Substitutions in a nanobody against a winged helix-turn-helix regulator

The target was a winged helix-turn-helix transcriptional regulator from a Geodermatophilaceae bacterium.

Target sequence: MRRPIGWWLKHLDGLLDLGFEATLGVQDVSRRQWQILNGLSEGTPPSELLASLTVFEESGGVHEALASLVERGWLHSGHRMDRNIGTAPADASDAPPIDATGTSRGETSETPLVELTNEGRRQHARIAEEIRAMRTSVTEGLSADDYRAVVTGLARMAENLERRLARSSR

Starting nanobody, numbered sequentially along the chain: QVQLVESGGGLVQAGGSLRLSCAASGFISGIEYLAWYRQAPGKEREWVAAIRYDSGETKYADSVKGRFTISRDNAKNTVYLQMNSLKPEDTAVYYCYVNAFFNYWGQGTQVTVSA

Structure prediction before any mutation:
Amino acid sequence: MRRPIGWWLKHLDGLLDLGFEATLGVQDVSRRQWQILNGLSEGTPPSELLASLTVFEESGGVHEALASLVERGWLHSGHRMDRNIGTAPADASDAPPIDATGTSRGETSETPLVELTNEGRRQHARIAEEIRAMRTSVTEGLSADDYRAVVTGLARMAENLERRLARSSR
Amino acid sequence: QVQLVESGGGLVQAGGSLRLSCAASGFISGIEYLAWYRQAPGKEREWVAAIRYDSGETKYADSVKGRFTISRDNAKNTVYLQMNSLKPEDTAVYYCYVNAFFNYWGQGTQVTVSA
Repeated sequence: MRRPIGWWLKHLDGLLDLGFEATLGVQDVSRRQWQILNGLSEGTPPSELLASLTVFEESGGVHEALASLVERGWLHSGHRMDRNIGTAPADASDAPPIDATGTSRGETSETPLVELTNEGRRQHARIAEEIRAMRTSVTEGLSADDYRAVVTGLARMAENLERRLARSSR
Repeated sequence: QVQLVESGGGLVQAGGSLRLSCAASGFISGIEYLAWYRQAPGKEREWVAAIRYDSGETKYADSVKGRFTISRDNAKNTVYLQMNSLKPEDTAVYYCYVNAFFNYWGQGTQVTVSA
């Protein structure tokens, strides 16, 4: 019995998600570790990135991922730039600014400074390439014509529904 | 490549309302939640509201609770922010955000609330 197109769309969507997760698993990289690496690589400020990852879950998992990336040498969690920019410690008795592992800066609300190391950038690029290779394998065995027909058919079906929904909104 | 496109910003007087929309153009794998952030001039971008993709659970920043409502239409791949009882301190660029395997940000839409 042939399955309907809606079943295939939902099934393929789920398999693509699993493909991403499997690719990360082979690299021994968690989803949270990957989100941190990728967000920093795209230039997302650390405070915004970390806040975005804790909206619906405890910050402990994000802190564990940060600590792991620092331990692997993929992130640097230091305060040299922070100290040079005008937060130099008053003396040695004051706690230095905290890093990505949650060490205190003496300000309870300040987000730790983190940044990619050269190794972190290399590893991000390598993992991104593996993810791209996985996506390319999805079309293995399809001719260019077969692939084009699938994309064209999906686009036409979407356009048909968009037109119908637009009429219903009048 | 996935693009997030916001709309619905503009100028409004204090006490007024606006409804922001954000549509994704393309396939996004592994969505956990969708959200709105905002950035006022000279300030860091701050979280405003979020909605969990699977359950529809919502969360709000304290500063907007009771005034703003986030909602979604997963069939249209669209997220909304209904903003009521607007105050001058709500003036900011508002950004759509999707938390997924990759994180996606929109380009932003300006909301200006005049006294």

Every interface described here was a computer model, and the effects on binding were predicted from those models rather than measured.

The binder was first altered by N103→L in CDR3, and its predicted grip on the target tightened. The asparagine had only grazed target Q35, E42 and L49, whereas leucine settled against target Q35 and L53. The backbone of binder A100 also gained a hydrogen bond to target R31. A nonpolar side chain probably suited this partly greasy helical surface better than an amide did. This mutant became the working design.

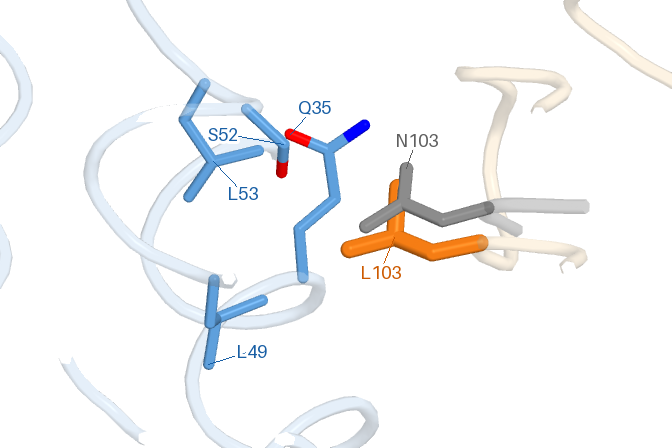
N103→L, with the old side chain in gray, the new one in orange and target Q35, L49, S52 and L53 in blue. In every panel, a dashed line is a polar contact in that particular model; the text goes by what most predictions agree on, which may be fewer bonds.

With Y33→N swapped into CDR1, the binder was predicted to bind much like the working design. Tyrosine had hydrogen-bonded to the backbone of target S52 and rested against target V55 and F56, while asparagine kept only the F56 contact. The ring and its hydroxyl appeared dispensable, but with no clear gain the substitution was not kept.

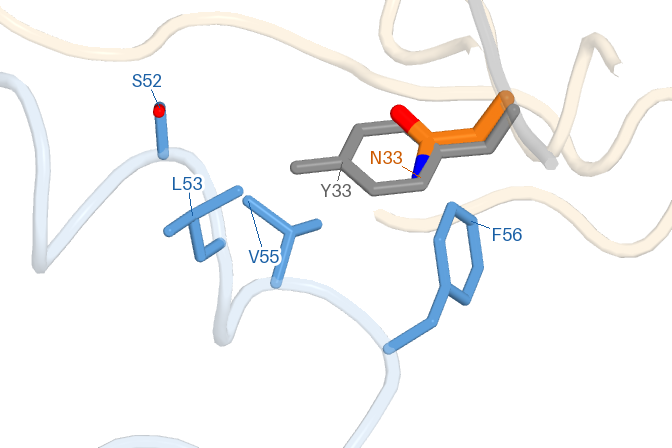
Y33→N beside target S52, L53, V55 and F56.

The computed affinity of the E32→N + Y97→W mutant came out far behind that of the working design. In CDR1, E32 had formed salt bridges with target R31 and R32; asparagine lost them and merely brushed target E57. In CDR3, tryptophan still lay against target S52 but lacked the tyrosine's hydrogen bond. Binder A100 and F101 also lost contacts with target R31 and E21, respectively. Removing an acid from beside the arginines was a plausible cause, although the two substitutions were not tested separately.

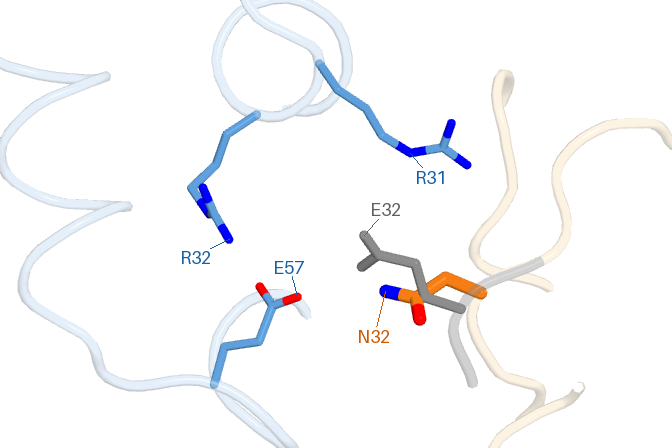
E32→N with target R31, R32 and E57.

Predicted binding strength for R52→S + F101→R was far lower than for the working design. F101 in CDR3 had nestled among target D17, F20, E21 and R31, with its backbone bonded to target W34. Arginine retained only D17 and F20, and although it formed a salt bridge with D17, it brought positive charge close to target R31 and R135. Binder G30 lost its backbone bond to target D17, and the new serine in CDR2 gave up a bond to the backbone of target F56. Repulsion and poorer packing may both have contributed.

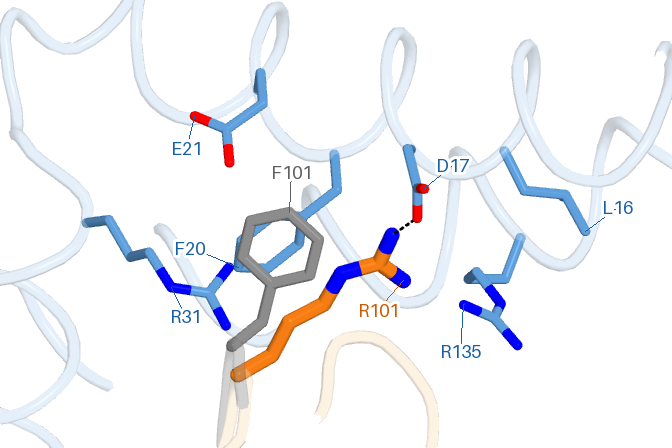
F101→R among target D17, F20, E21, R31 and R135.

Altering CDR1 by F27→L left the modelled grip about as it was. Phenylalanine had leaned on target L16, while leucine only skimmed target D13 and L16, and the bond from binder A100 to target R31 disappeared. The aromatic contact seemed to contribute little. The working design stayed unchanged.

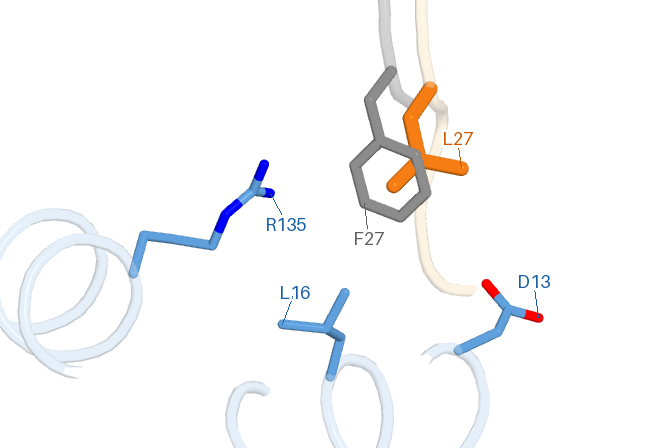
F27→L near target D13, L16 and R135.

Swapping in A50→P + L103→Y gave a weaker predicted binder. Proline in CDR2 added target V55 to the alanine's contact with target F56. Tyrosine hydrogen-bonded to the backbone of target Q35 and touched target L49 in place of L53. Elsewhere, binder E44 gained a bond to target S47, but binder Y97 lost its bond to target S52 and binder F102 its packing against target N38. The bulkier ring or the rigid proline may have shifted neighbouring residues enough to outweigh the new contacts.

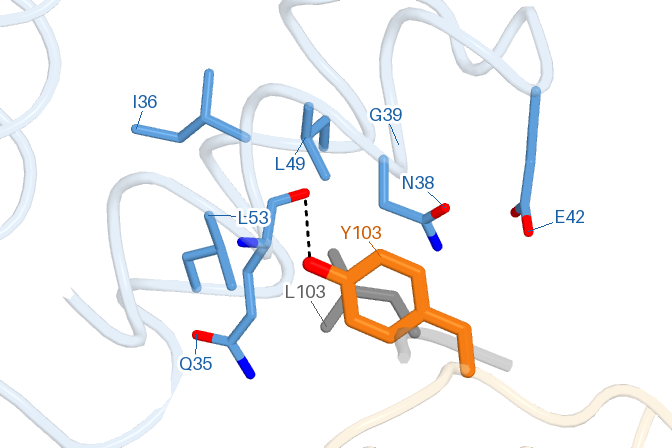
L103→Y with target Q35, N38, E42, L49 and L53.

Set against the working design, F101→K came out behind in predicted affinity. Lysine reached target D17 and F20 and made a salt bridge with D17, but the contacts with target E21, R31 and W34 were lost, as was the bond from binder G30 to target D17. Because this substitution stood alone, it suggested that a salt bridge could not repay the loss of the ring, whose broad face can cover the carbon stretches of even charged side chains.

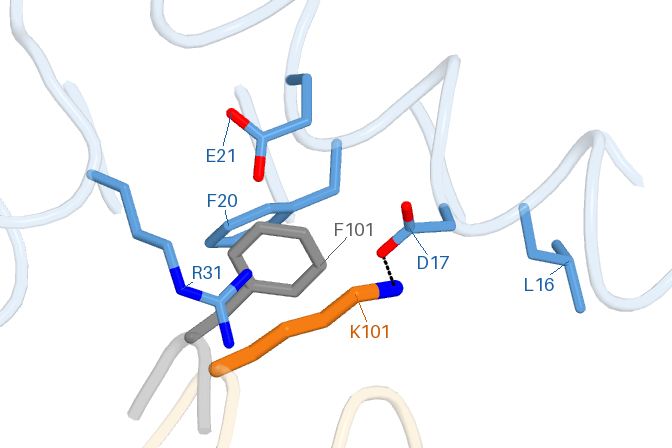
F101→K among target L16, D17, F20, E21 and R31.

Computed binding strength for F27→S + A100→G was higher than for the working design. Serine made no lasting contact where phenylalanine had met target L16. Glycine in CDR3 kept the backbone hydrogen bond to target Q35 but, in this model, lacked the one to target R31. These contacts did not explain the gain. Both substitutions were carried forward alongside L103.

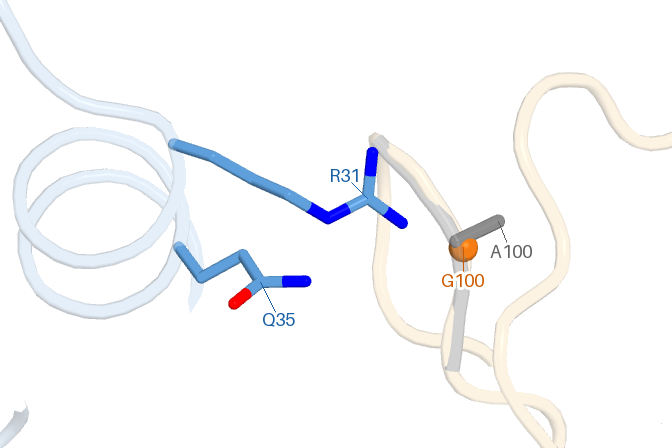
A100→G beside target R31 and Q35.

The binder was next altered by Y33→F + G100→A, and its predicted grip stayed about the same. Phenylalanine remained against target V55 and F56 but had no hydroxyl to bond with the backbone of target S52. Alanine restored the backbone bond to target R31. Either both effects were small or they cancelled, and the working design kept Y33 and G100.

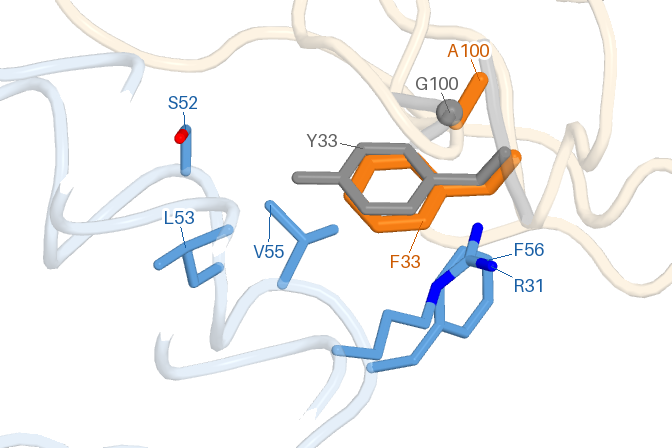
Y33→F + G100→A with target R31, S52, L53, V55 and F56.

With Y97→L + F101→Y swapped in, the binder ended up weaker in the prediction. Leucine lost the hydrogen bond to target S52 and scarcely reached that residue. Tyrosine at 101 preserved the ring's contacts and added hydrogen bonds to target E21 and the backbone of target D17. However, binder G30 lost its own bond to D17, and binder L103 no longer rested on target Q35. The cost could have come from either position, since a new hydroxyl must shed water and can displace an existing partner.

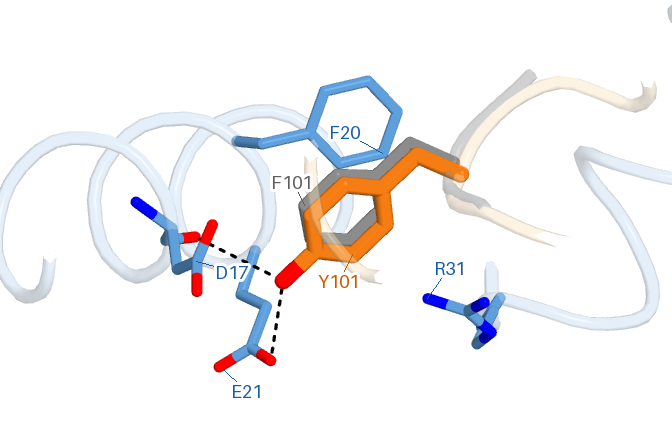
F101→Y among target D17, F20, E21 and R31.

The modelled affinity of Y33→N + F102→N came out ahead of the working design's. In CDR3, F102 had lain against target F20, W34 and N38. Asparagine instead hydrogen-bonded to W34 and N38, and binder N99 gained a bond to target R31. Binder N33 again touched only target F56, while binder E32 came near the like charge of target E57. Since Y33→N alone had been neutral in an earlier design, F102→N was the likelier source of the gain, perhaps because its amide matched the target's polar groups. Both substitutions entered the working design.

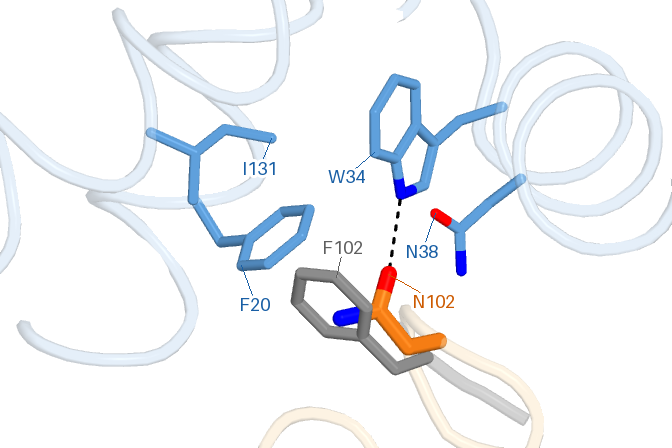
F102→N with target F20, W34, N38 and I131.

Predicted binding for N99→H in CDR3 was weaker than for the working design. Asparagine had hydrogen-bonded to target R31 and Q35; histidine kept the Q35 bond and touched target L53. Binder E32 gained a bond to target Q35, but binder G100 lost its backbone bond to target R31, and binder N102 now touched target N38 without bonding to it. The larger ring probably disturbed a hydrogen-bond network that the compact amide had fitted.

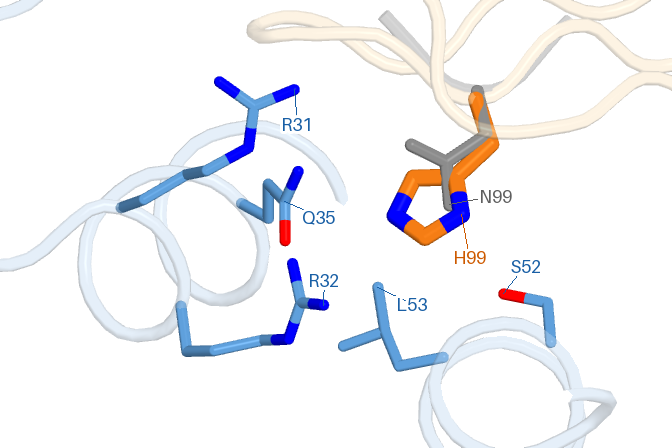
N99→H near target R31, R32, Q35, S52 and L53.

Altering the binder by I31→D + K59→V greatly loosened its predicted grip. I31 in CDR1 had made only glancing contact with target R31, and aspartate found no stable partner. Valine in CDR2 stayed against target F56 but could not replace the lysine's hydrogen bond to the backbone of target V55. The bonds from binder G30 to target D17 and from binder N99 to target R31 also vanished. Isoleucine may have helped shape its loop, though its role could not be separated from the lysine's.

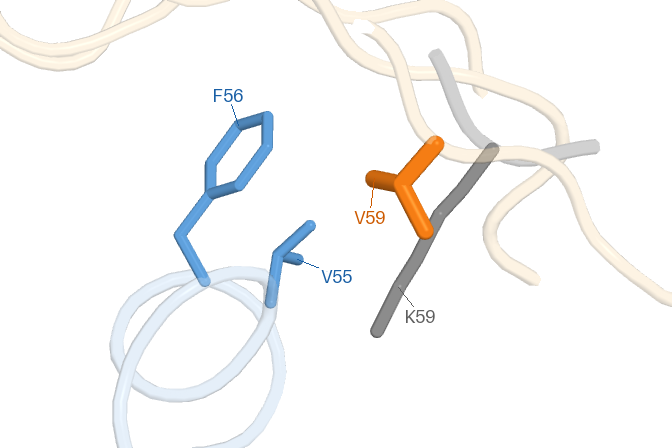
K59→V beside target V55 and F56.

Swapping in S27→T + F101→V produced a binder expected to be weaker than the working design. Neither serine nor threonine at 27 engaged the target steadily. Valine at 101 touched only target F20, giving up the ring's contacts with target D17, E21 and R31. The contacts pointed to position 101, where being nonpolar was apparently not enough without the ring's reach, although valine was never tried alone.

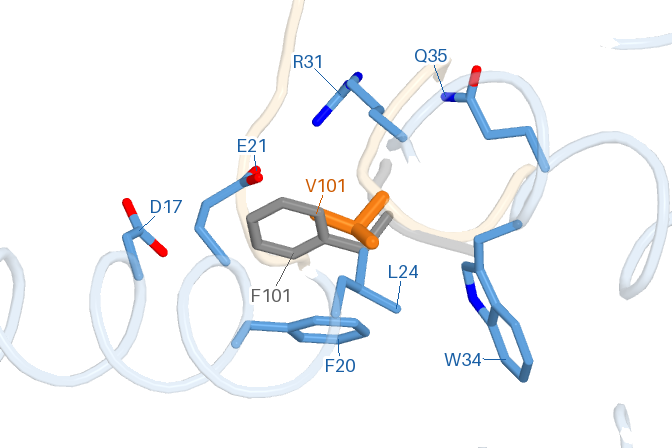
F101→V among target D17, F20, E21, R31 and W34.

In computed affinity, R52→V + E57→D came out about even with the working design. Both of these CDR2 positions faced target F56. Valine still touched it but lost the arginine's hydrogen bond to its backbone, and the shorter aspartate hardly reached it. Binder Y37 and W105 gained contacts with target S52, which may have offset those losses. Neither substitution was kept.

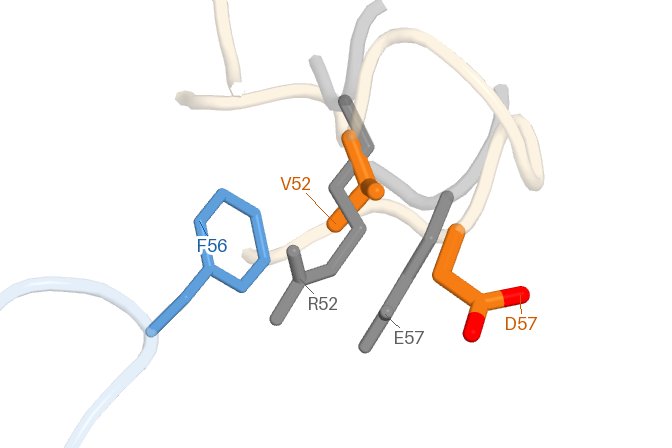
R52→V + E57→D around target F56.

The best design overall carried F27→S + Y33→N + A100→G + F102→N + N103→L. It was predicted to bind far better than the starting nanobody, and its interface was modelled with confidence.

Final sequence: QVQLVESGGGLVQAGGSLRLSCAASGSISGIENLAWYRQAPGKEREWVAAIRYDSGETKYADSVKGRFTISRDNAKNTVYLQMNSLKPEDTAVYYCYVNGFNLYWGQGTQVTVSA

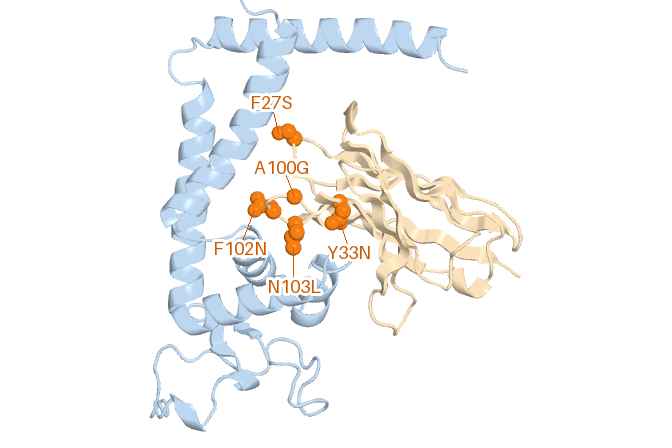
The final complex, with the target in pale blue, the binder in pale orange and the side chains that differ from the start as orange spheres.

Taken together, the predictions favored a CDR3 that combined close packing with compact polar groups. They preferred phenylalanine at binder position 101, against target D17, F20, E21 and R31, and leucine at 103, against target Q35 and L53. Around these, they favored asparagine at 99 for target R31 and Q35, and probably at 102 for target W34 and N38, with a small residue at 100 bonding through its backbone. The best models also retained binder E32 beside target R31 and R32, binder Y97 bonded to target S52, and binder I31 and K59, although the evidence for each came from paired substitutions. Binder positions 27 and 33 did not need aromatic rings, and 52 and 57 tolerated a joint change. The predictions argued against a positive charge or a short side chain at 101, against a ring at 99 and possibly at 103, and against new polar contacts gained at the expense of the backbone bond from binder G30 to target D17.